Engineer: The target is the DUF732 domain-containing protein from Mycobacterium: MSTAGVLSAPLAEADQADDAFIATLEQHGLIVTDTSAFIAMGRAACGRLDKGQTPVAAALSVARDSDLSPHEAGYFIASSINSYCPQHKNLLPRH

The starting antibody Fv, numbered sequentially along each chain, is: VH: QVQLQQWGAGLLKPSETLSLTCGVYGESVSRSFWSWVRQPPGKRLEWIGEIHSEVGTLYHPSLKSRVTISLDMSKNQFSLNLTSVTAADTAVYFCARINVRKRDALDPWGQGTLVTVSS VL: DIQMTQSPSFVSASVGDRVTITCRASQGVKTLLAWYQQKPGKAPKLVIYAASSLQSGVPSRFSGSGSGTEFTLTISSLQPEDFATYYCQHSYVGYSFGQGTKLEIK

Structure prediction before any mutation:
């Protein structure tokens, strides 16, 4: 009799979140040249917001430190919130 | 080939509210940033503000207290309201898409609407 | 916040001439700089984006260069349809336009 261990459901959910994040960026016109770097940047954006940085300030920091334009960076921050830090969704427009 | 077509009232009295609408064709209004720009007669273009359905709004500081830009997802449109107009608000008003694939350049533009505020 | 200053404000030139228009930003805008052509009664048309990239459908006699704070638009051999007003515009924090350069036939 074998007890099947549940494969890493948290890892499978992380892969789905990362895939959805990248797909959303590409759908809105961002060119994703390095998937793992963009995922790392998206997850790091939540840390900036946790420390009290506003979404606009976070977007400007991303635009300054990357090849993203200010508007691409603005969308990047919004997508990061939706994908990785839903506790900050109140910083985005309601639907 | 995204196209923008705009409409709204062109003659206002002082203290009235300017209200313009821009119809978006060939793209969902939810996919891009959308902007309003105005040009007073014989003067330079002035950016008014912008909106994105998932990011929010940003307005020029000099207009922030009087301006509202809104989206209508069901009609695929966005709009401009500017309250308490004066003669200084007389201008041609344009809607435009902020094209992120062109480093945030404005492309395409609506056809323009002359708004005159009588004295 | 970022002021854009064009020079010259006015150019009188002949068909076939080479014209250069400059644009200065009060702060660095990287290559987030566009050039627009506007004819009377019409909406502006994008000519150059990203400082130097030619918009589809714009003749190759138009070129742009620069980065940071200094930018140029060059028309290598003026044609009758090129007489218009030209604006530079940054797309960094907020948008602002230069005051324009009116290009008229001599």

Analyst: Every structure here, and every gain, loss or tie, is computed rather than measured.

Engineer: What do heavy-chain p.Arg31Gly and p.Val100Ile do with light-chain p.Lys30Arg?

Analyst: Predicted affinity rises, making this variant the parent, the best design so far. In CDR-L1, Arg30 hydrogen-bonds to the target backbone at Ala63, Asp67 and Leu68, where lysine reached Ala63 and Arg64. Gly31 in CDR-H1 only grazes the target, as arginine did, and Ile100 in CDR-H3 keeps valine's packing against target Glu72. No single replacement can be credited.

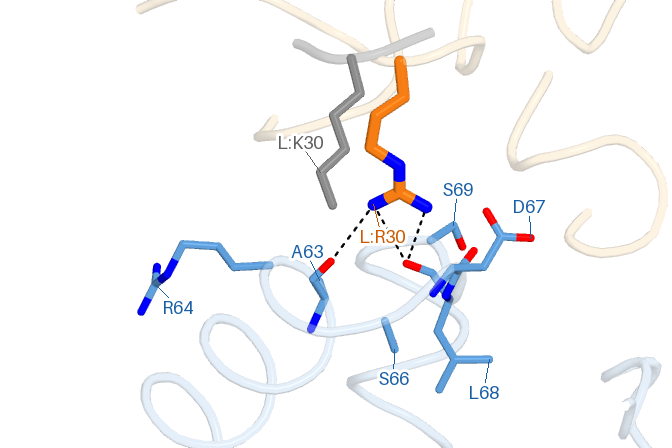
Light-chain p.Lys30Arg beside target Ala63, Arg64, Asp67 and Leu68, with the old side chain gray, the new orange and the target blue. Dashes in these pictures mark polar contacts in a single prediction; the text follows the consensus of the predictions, so the two can differ.

Engineer: What about heavy-chain p.His52Leu, p.Ser53Ala and p.Gly56Arg, in CDR-H2?

Analyst: The variant comes out far behind in the prediction, so the parent stays. Leu52 and Ala53 gain backbone hydrogen bonds to target His95, but Arg56 finds no firm partner and heavy-chain Val55 loses target Tyr75. A long arginine replacing flexible glycine may disturb the loop.

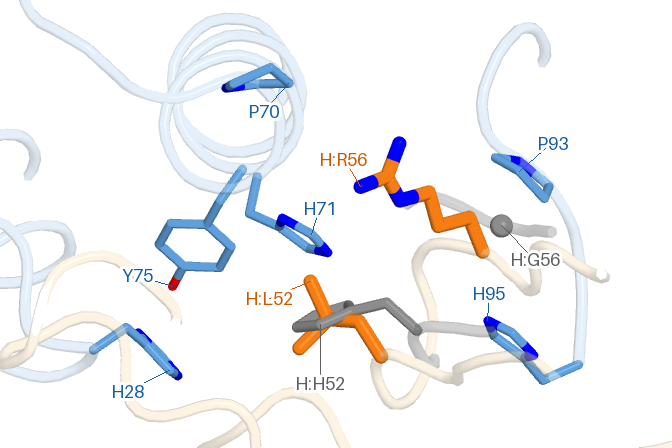
Heavy-chain p.His52Leu and p.Gly56Arg near target His71, Tyr75 and His95.

Engineer: And reverting with light-chain p.Arg30Lys alone?

Analyst: Predicted affinity is essentially unchanged, and the parent keeps arginine. Lysine bonds to the target backbone at Ala63, Arg64 and Ser66, while light-chain Leu32 gains packing on target Pro70. Either long, positive side chain seems to suit these backbone carbonyls.

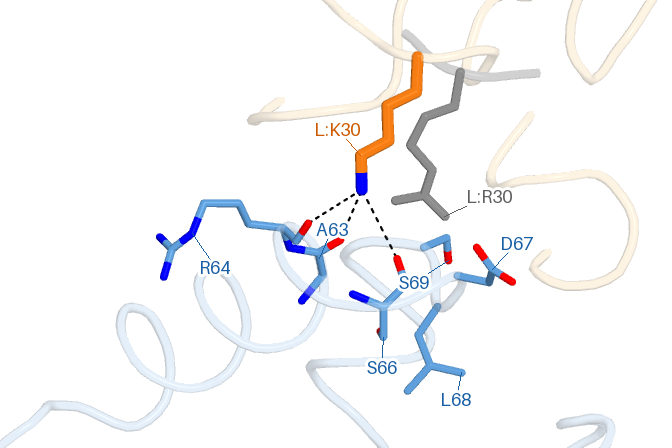
Light-chain p.Arg30Lys beside target Ala63, Arg64 and Ser66.

Engineer: How do heavy-chain p.Gly31Ala, p.Phe33Leu and p.Arg103Tyr fare?

Analyst: The variant is far less likely to bind, by the model, and has no reliable placement. In the parent, Phe33 in CDR-H1 rests against target His71, while Arg103 in CDR-H3 bonds to the target's Asp67 backbone and forms a salt bridge with Glu72. Losing the ring or the charge could be responsible.

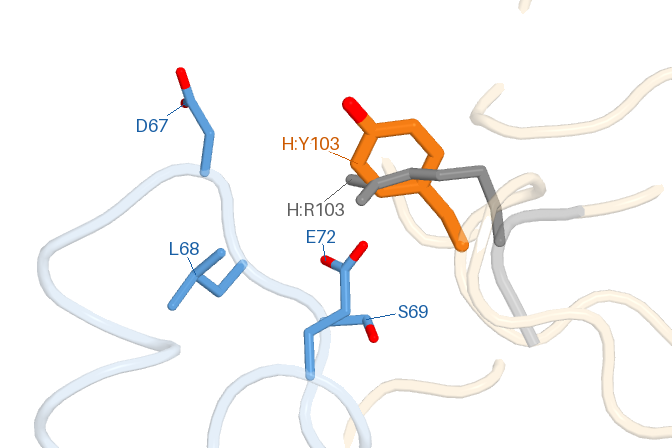
Heavy-chain p.Arg103Tyr with target Asp67 and Glu72.

Engineer: What of heavy-chain p.Ser32Asn and p.Ser53Phe with light-chain p.Arg30Lys?

Analyst: This combination comes out ahead in the prediction and becomes the parent. Ser53 only brushed target Pro93, whereas Phe53 lies against target His95 and makes a backbone hydrogen bond to it. Position 32 has no lasting contact either way, and lysine alone was neutral. The aromatic ring is a plausible cause, though it isn't isolated.

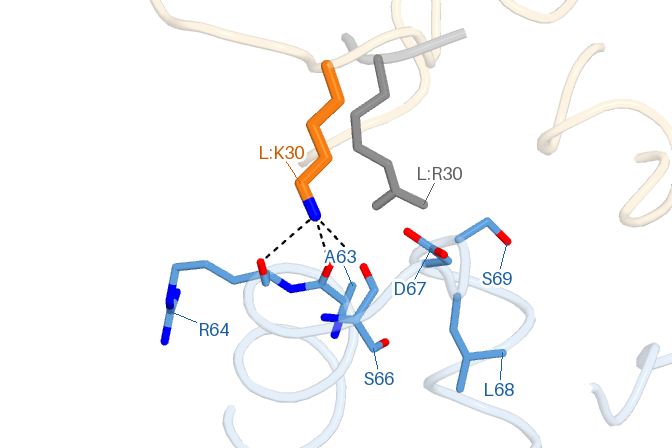
Light-chain p.Arg30Lys near target Ala63, Arg64 and Ser66.

Engineer: What does light-chain p.Ser91Pro do in CDR-L3?

Analyst: It is predicted to stabilize the complex and is carried into the parent. Serine hardly reached target Pro70; proline packs against it, as light-chain Tyr92 now does too. A compact nonpolar ring probably suits that surface and may stiffen the loop. Meanwhile, heavy-chain Ile100 trades target Glu72 for His28.

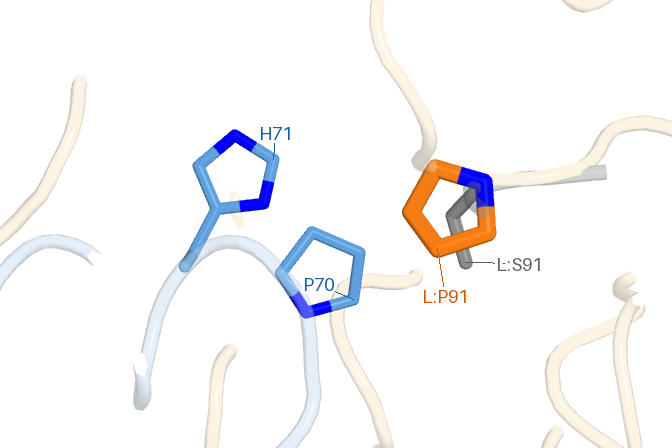
Light-chain p.Ser91Pro beside target Pro70 and His71.

Engineer: How about heavy-chain p.Phe53His and p.Ile100Phe with light-chain p.Pro91Ser?

Analyst: Predicted affinity falls sharply. Phe100 spreads beyond target His28 and Gly29 to Leu30, His71, Glu72 and Tyr75, but His53 loses the backbone bond to target His95, and Ser91 gives up Pro70. Broader contact at one position doesn't rescue the combination.

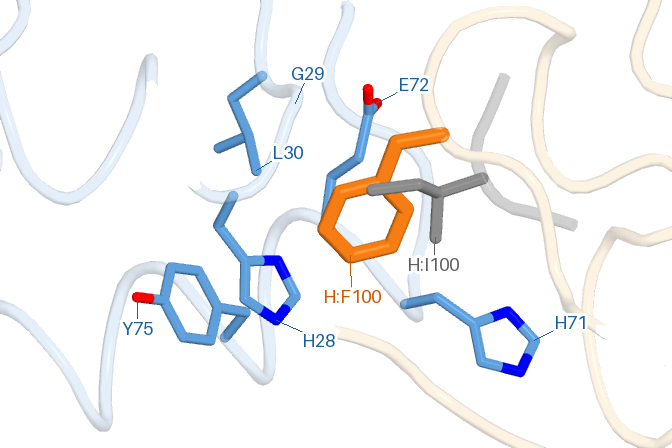
Heavy-chain p.Ile100Phe among target His28, Leu30, Glu72 and Tyr75.

Engineer: And heavy-chain p.Arg101Ser and p.Asp104Ser with light-chain p.Leu32Asn?

Analyst: They are predicted to destabilize the complex greatly. In CDR-H3, Ser104 keeps aspartate's hydrogen bonds to target Ser69 and His71, except the one to the His71 backbone. Asn32 still meets target Ser69, and position 101 stays marginal. The lost bond and charge may matter, but the contacts hardly explain so large a drop.

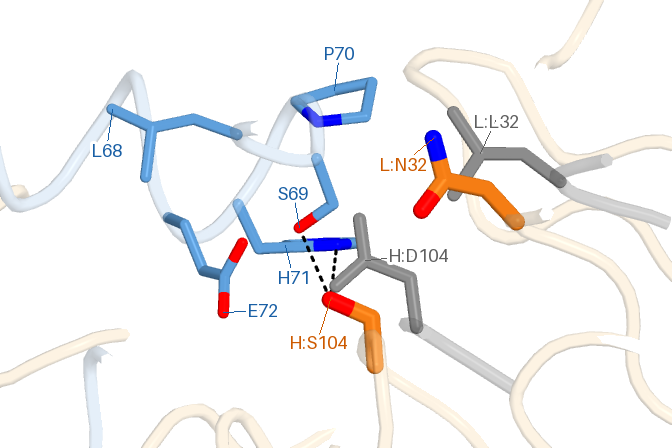
Heavy-chain p.Asp104Ser and light-chain p.Leu32Asn around target Ser69 and His71.

Engineer: What happens with heavy-chain p.Ile100Ala and p.Arg103Glu plus light-chain p.Leu32Tyr?

Analyst: Binding is much less likely, by the model, which finds no dependable arrangement. Glu103 would bring negative charge near target Asp67 and Glu72. Alanine also shortens the side chain that met target His28 and Gly29, and tyrosine might crowd target Ser69.

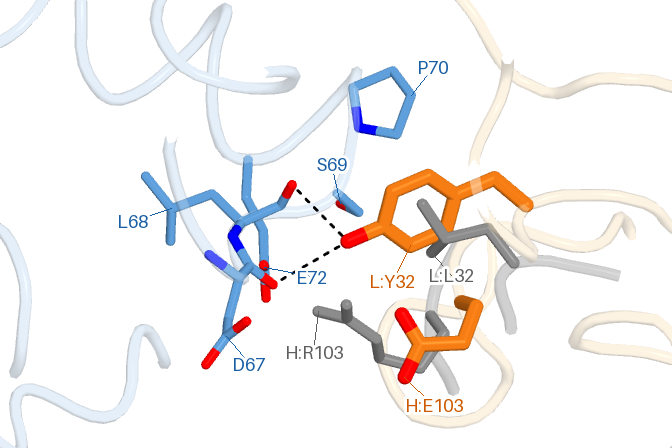
Light-chain p.Leu32Tyr and heavy-chain p.Arg103Glu with target Asp67, Ser69 and Glu72.

Engineer: Where do heavy-chain p.Phe33Trp and p.Phe53Leu with light-chain p.Lys30Ser land?

Analyst: Far behind the parent in the prediction. Trp33 adds a bond to the target's His71 backbone, and Leu53 preserves the His95 contacts. However, Ser30 loses lysine's backbone bonds, presumably being too short, and light-chain Pro91 slips off target Pro70.

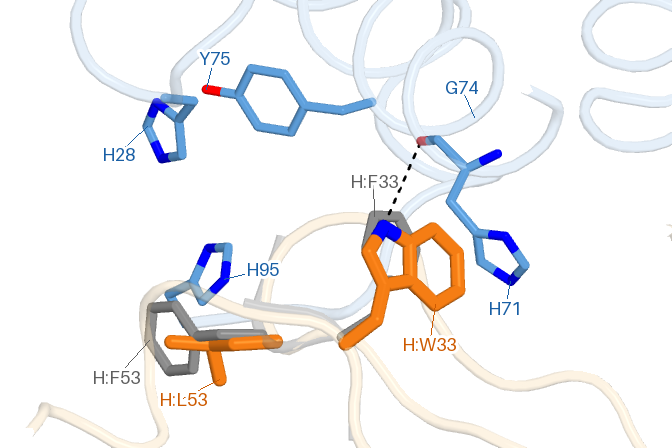
Heavy-chain p.Phe33Trp and p.Phe53Leu near target His71 and His95.

Engineer: What about heavy-chain p.Gly31Glu, p.Phe53Trp and p.Arg103Asp?

Analyst: There is a large fall in predicted affinity. Asp103 loses arginine's links to target Asp67 and Glu72, and Trp53 shifts from target His95 to Arg94. Glu31 adds no firm contact, while heavy-chain His52 and Ile100 let go of target His28. Charge reversal is one suspect among several.

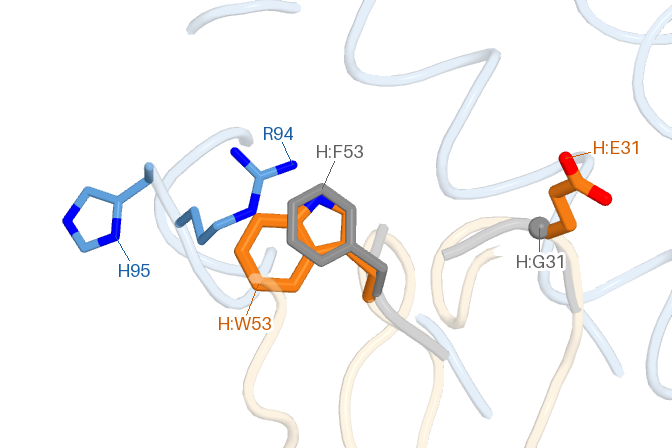
Heavy-chain p.Phe53Trp and p.Gly31Glu with target Arg94 and His95.

Engineer: And heavy-chain p.Val55Thr and p.Ile100Leu with light-chain p.Pro91Arg?

Analyst: The model makes this variant far less likely to bind. Polar Thr55 keeps target Gly74 but loses Tyr75, and Leu100 only skims the surface isoleucine packed against. Arg91 exchanges packing on target Pro70 for a hydrogen bond to His71. Heavy-chain Asp104 also ends up near target Glu72, where like charges may repel.

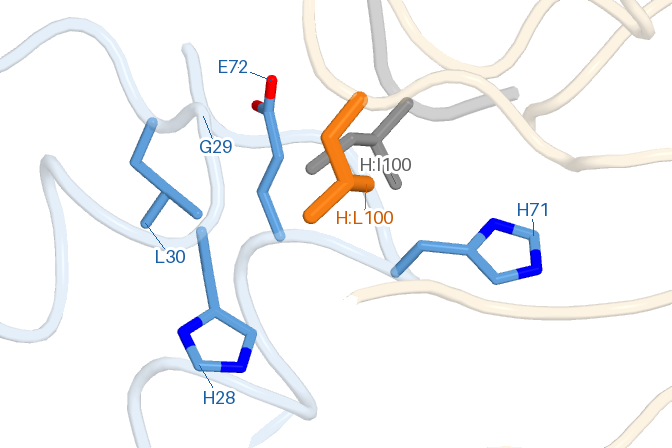
Heavy-chain p.Ile100Leu beside target His28, Gly29 and Glu72.

Engineer: How does heavy-chain p.Glu54Trp do with light-chain p.Lys30Ser and p.Tyr92Trp?

Analyst: The set is predicted to destabilize the complex severely. Both tryptophans reach further: Trp54 beyond target Tyr75 to Thr24, Ala78 and Ser79, and Trp92 beyond target Pro70 to Leu60. Yet Ser30 again lacks the backbone bonds, and heavy-chain His52 and Ile100 lose target His28. Added bulk apparently cannot compensate.

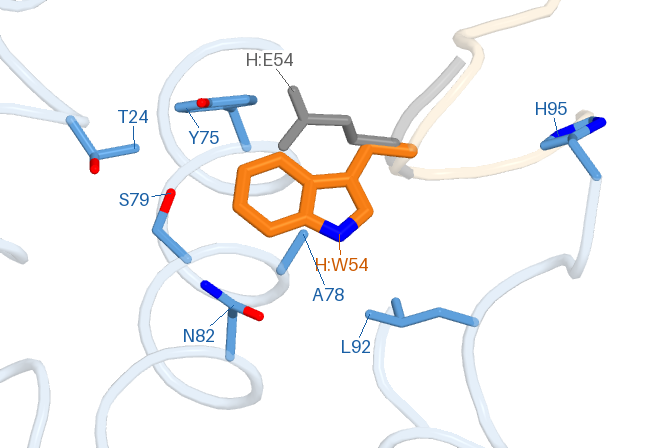
Heavy-chain p.Glu54Trp against target Thr24, Tyr75, Ala78 and Ser79.

Engineer: What of heavy-chain p.Glu54Asp and p.Asp104Tyr with light-chain p.Tyr92Phe?

Analyst: Predicted affinity falls steeply, and the docking is uncertain. The replacements facing target Tyr75 and Pro70 are conservative. Tyr104 is more drastic, putting a large ring where a small carboxylate bonded to target Ser69 and His71, so it is the likeliest cause, though unproven.

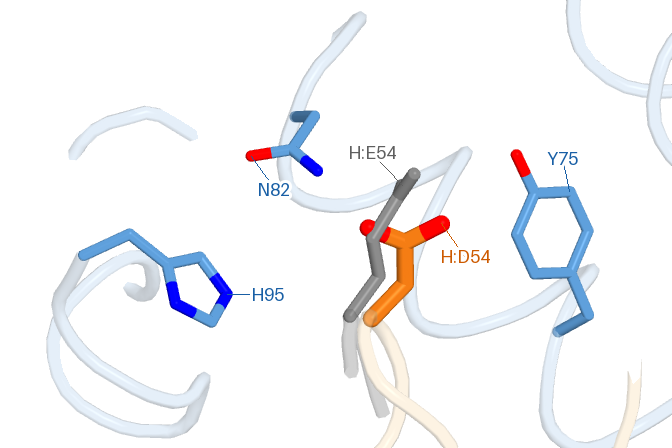
Heavy-chain p.Glu54Asp near target Tyr75, Asn82 and His95, with the variant overlaid on the parent's pose.

Engineer: And heavy-chain p.Phe53Thr and p.Arg103Tyr with light-chain p.Tyr92Val?

Analyst: This variant comes out a long way behind in the prediction. Thr53 and Val92 merely brush target His95 and Pro70, respectively, where aromatic rings had packed, and Tyr103 loses the links to target Asp67 and Glu72. Heavy-chain Ile100 and light-chain Pro91 lose their packing too, suggesting widespread loosening.

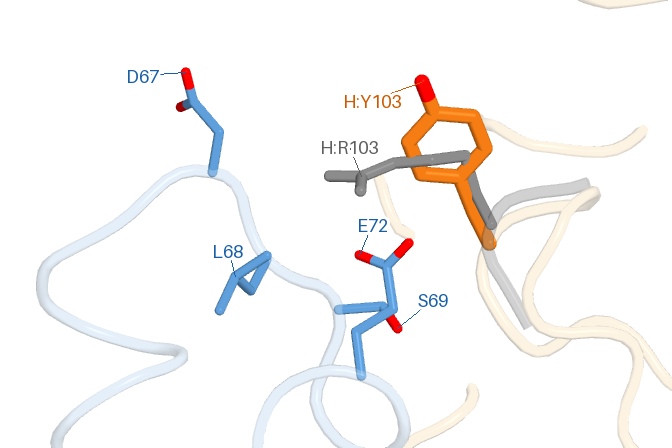
Heavy-chain p.Arg103Tyr beside target Asp67, Ser69 and Glu72.

Engineer: What does heavy-chain p.Ile98Trp do in CDR-H3?

Analyst: It comes out level in the prediction, so Ile98 stays. Tryptophan keeps the packing against target His71 and adds a hydrogen bond to it. There seems to be room for a larger residue, but the extra bond brings no clear benefit.

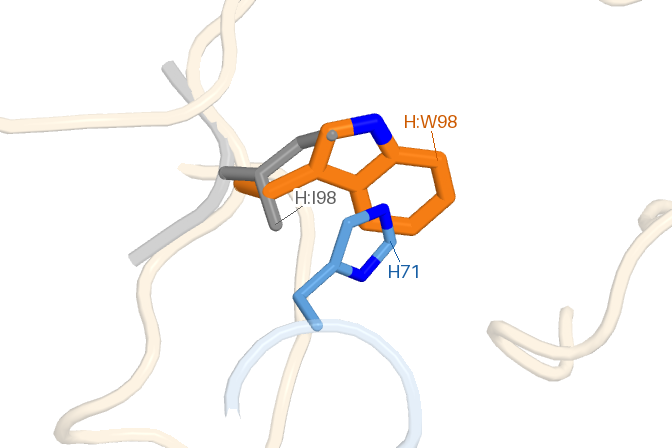
Heavy-chain p.Ile98Trp against target His71.

Engineer: How about heavy-chain p.Phe53Tyr and p.Ile100Phe with light-chain p.Pro91Ser?

Analyst: A large destabilization of the complex is predicted. Like histidine earlier, Tyr53 packs against target His95 without the backbone bond. Phe100 again spreads widely, Ser91 loses its hold on target Pro70, and heavy-chain Glu54 leaves target Tyr75. Undoing the proline probably contributes, since it helped alone.

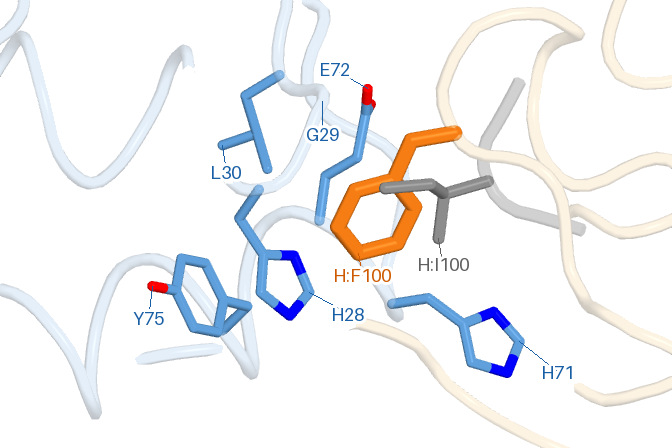
Heavy-chain p.Ile100Phe near target His28, Gly29, His71 and Tyr75.

Engineer: And heavy-chain p.Glu54Tyr by itself?

Analyst: Predicted affinity falls. Tyrosine packs against target Tyr75 just as glutamate did, while heavy-chain Ile100 loses target Gly29. The contacts don't clearly explain the result, though glutamate's charge or flexibility may be useful.

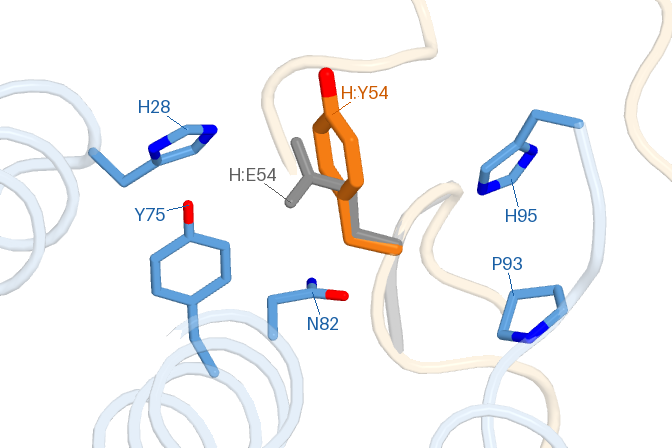
Heavy-chain p.Glu54Tyr near target Tyr75 and His95.

Engineer: Which design is best overall?

Analyst: The parent carrying heavy-chain p.Arg31Gly, p.Ser32Asn, p.Ser53Phe and p.Val100Ile with light-chain p.Ser91Pro. It comes out far ahead of the start in the prediction, with a confidently modelled interface: VH: QVQLQQWGAGLLKPSETLSLTCGVYGESVSGNFWSWVRQPPGKRLEWIGEIHFEVGTLYHPSLKSRVTISLDMSKNQFSLNLTSVTAADTAVYFCARINIRKRDALDPWGQGTLVTVSS VL: DIQMTQSPSFVSASVGDRVTITCRASQGVKTLLAWYQQKPGKAPKLVIYAASSLQSGVPSRFSGSGSGTEFTLTISSLQPEDFATYYCQHPYVGYSFGQGTKLEIK

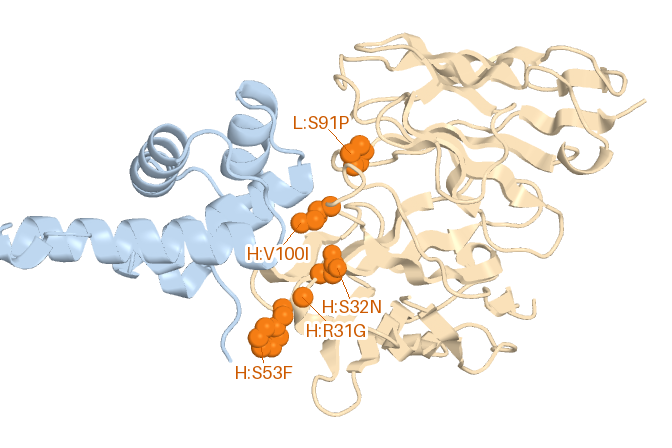
The final complex, target pale blue and binder pale orange, with side chains that differ from the start as orange spheres.

Engineer: What does this target want from a binder?

Analyst: The predictions favor surrounding target His71 with nonpolar heavy-chain Phe33 and Ile98 and hydrogen-bonding, acidic Glu50 and Asp104. Target Pro70 suits rings, light-chain Pro91 and Tyr92, with the proline the only gain traced to a single replacement. Long, positive side chains are preferred at light-chain 30, for the target backbone around Ala63, and at heavy-chain 103, for target Asp67 and Glu72.

On the heavy chain, they also favor Phe53 against target His95, His52 and Ile100 against target His28, and Glu54 and Val55 against target Tyr75. They discourage tyrosine at heavy-chain 54 and, on evidence from combined replacements only, acids or tyrosine at heavy-chain 103, replacing heavy-chain Asp104, and serine at light-chain 30. Extra bulk that adds contacts while displacing existing ones is best avoided.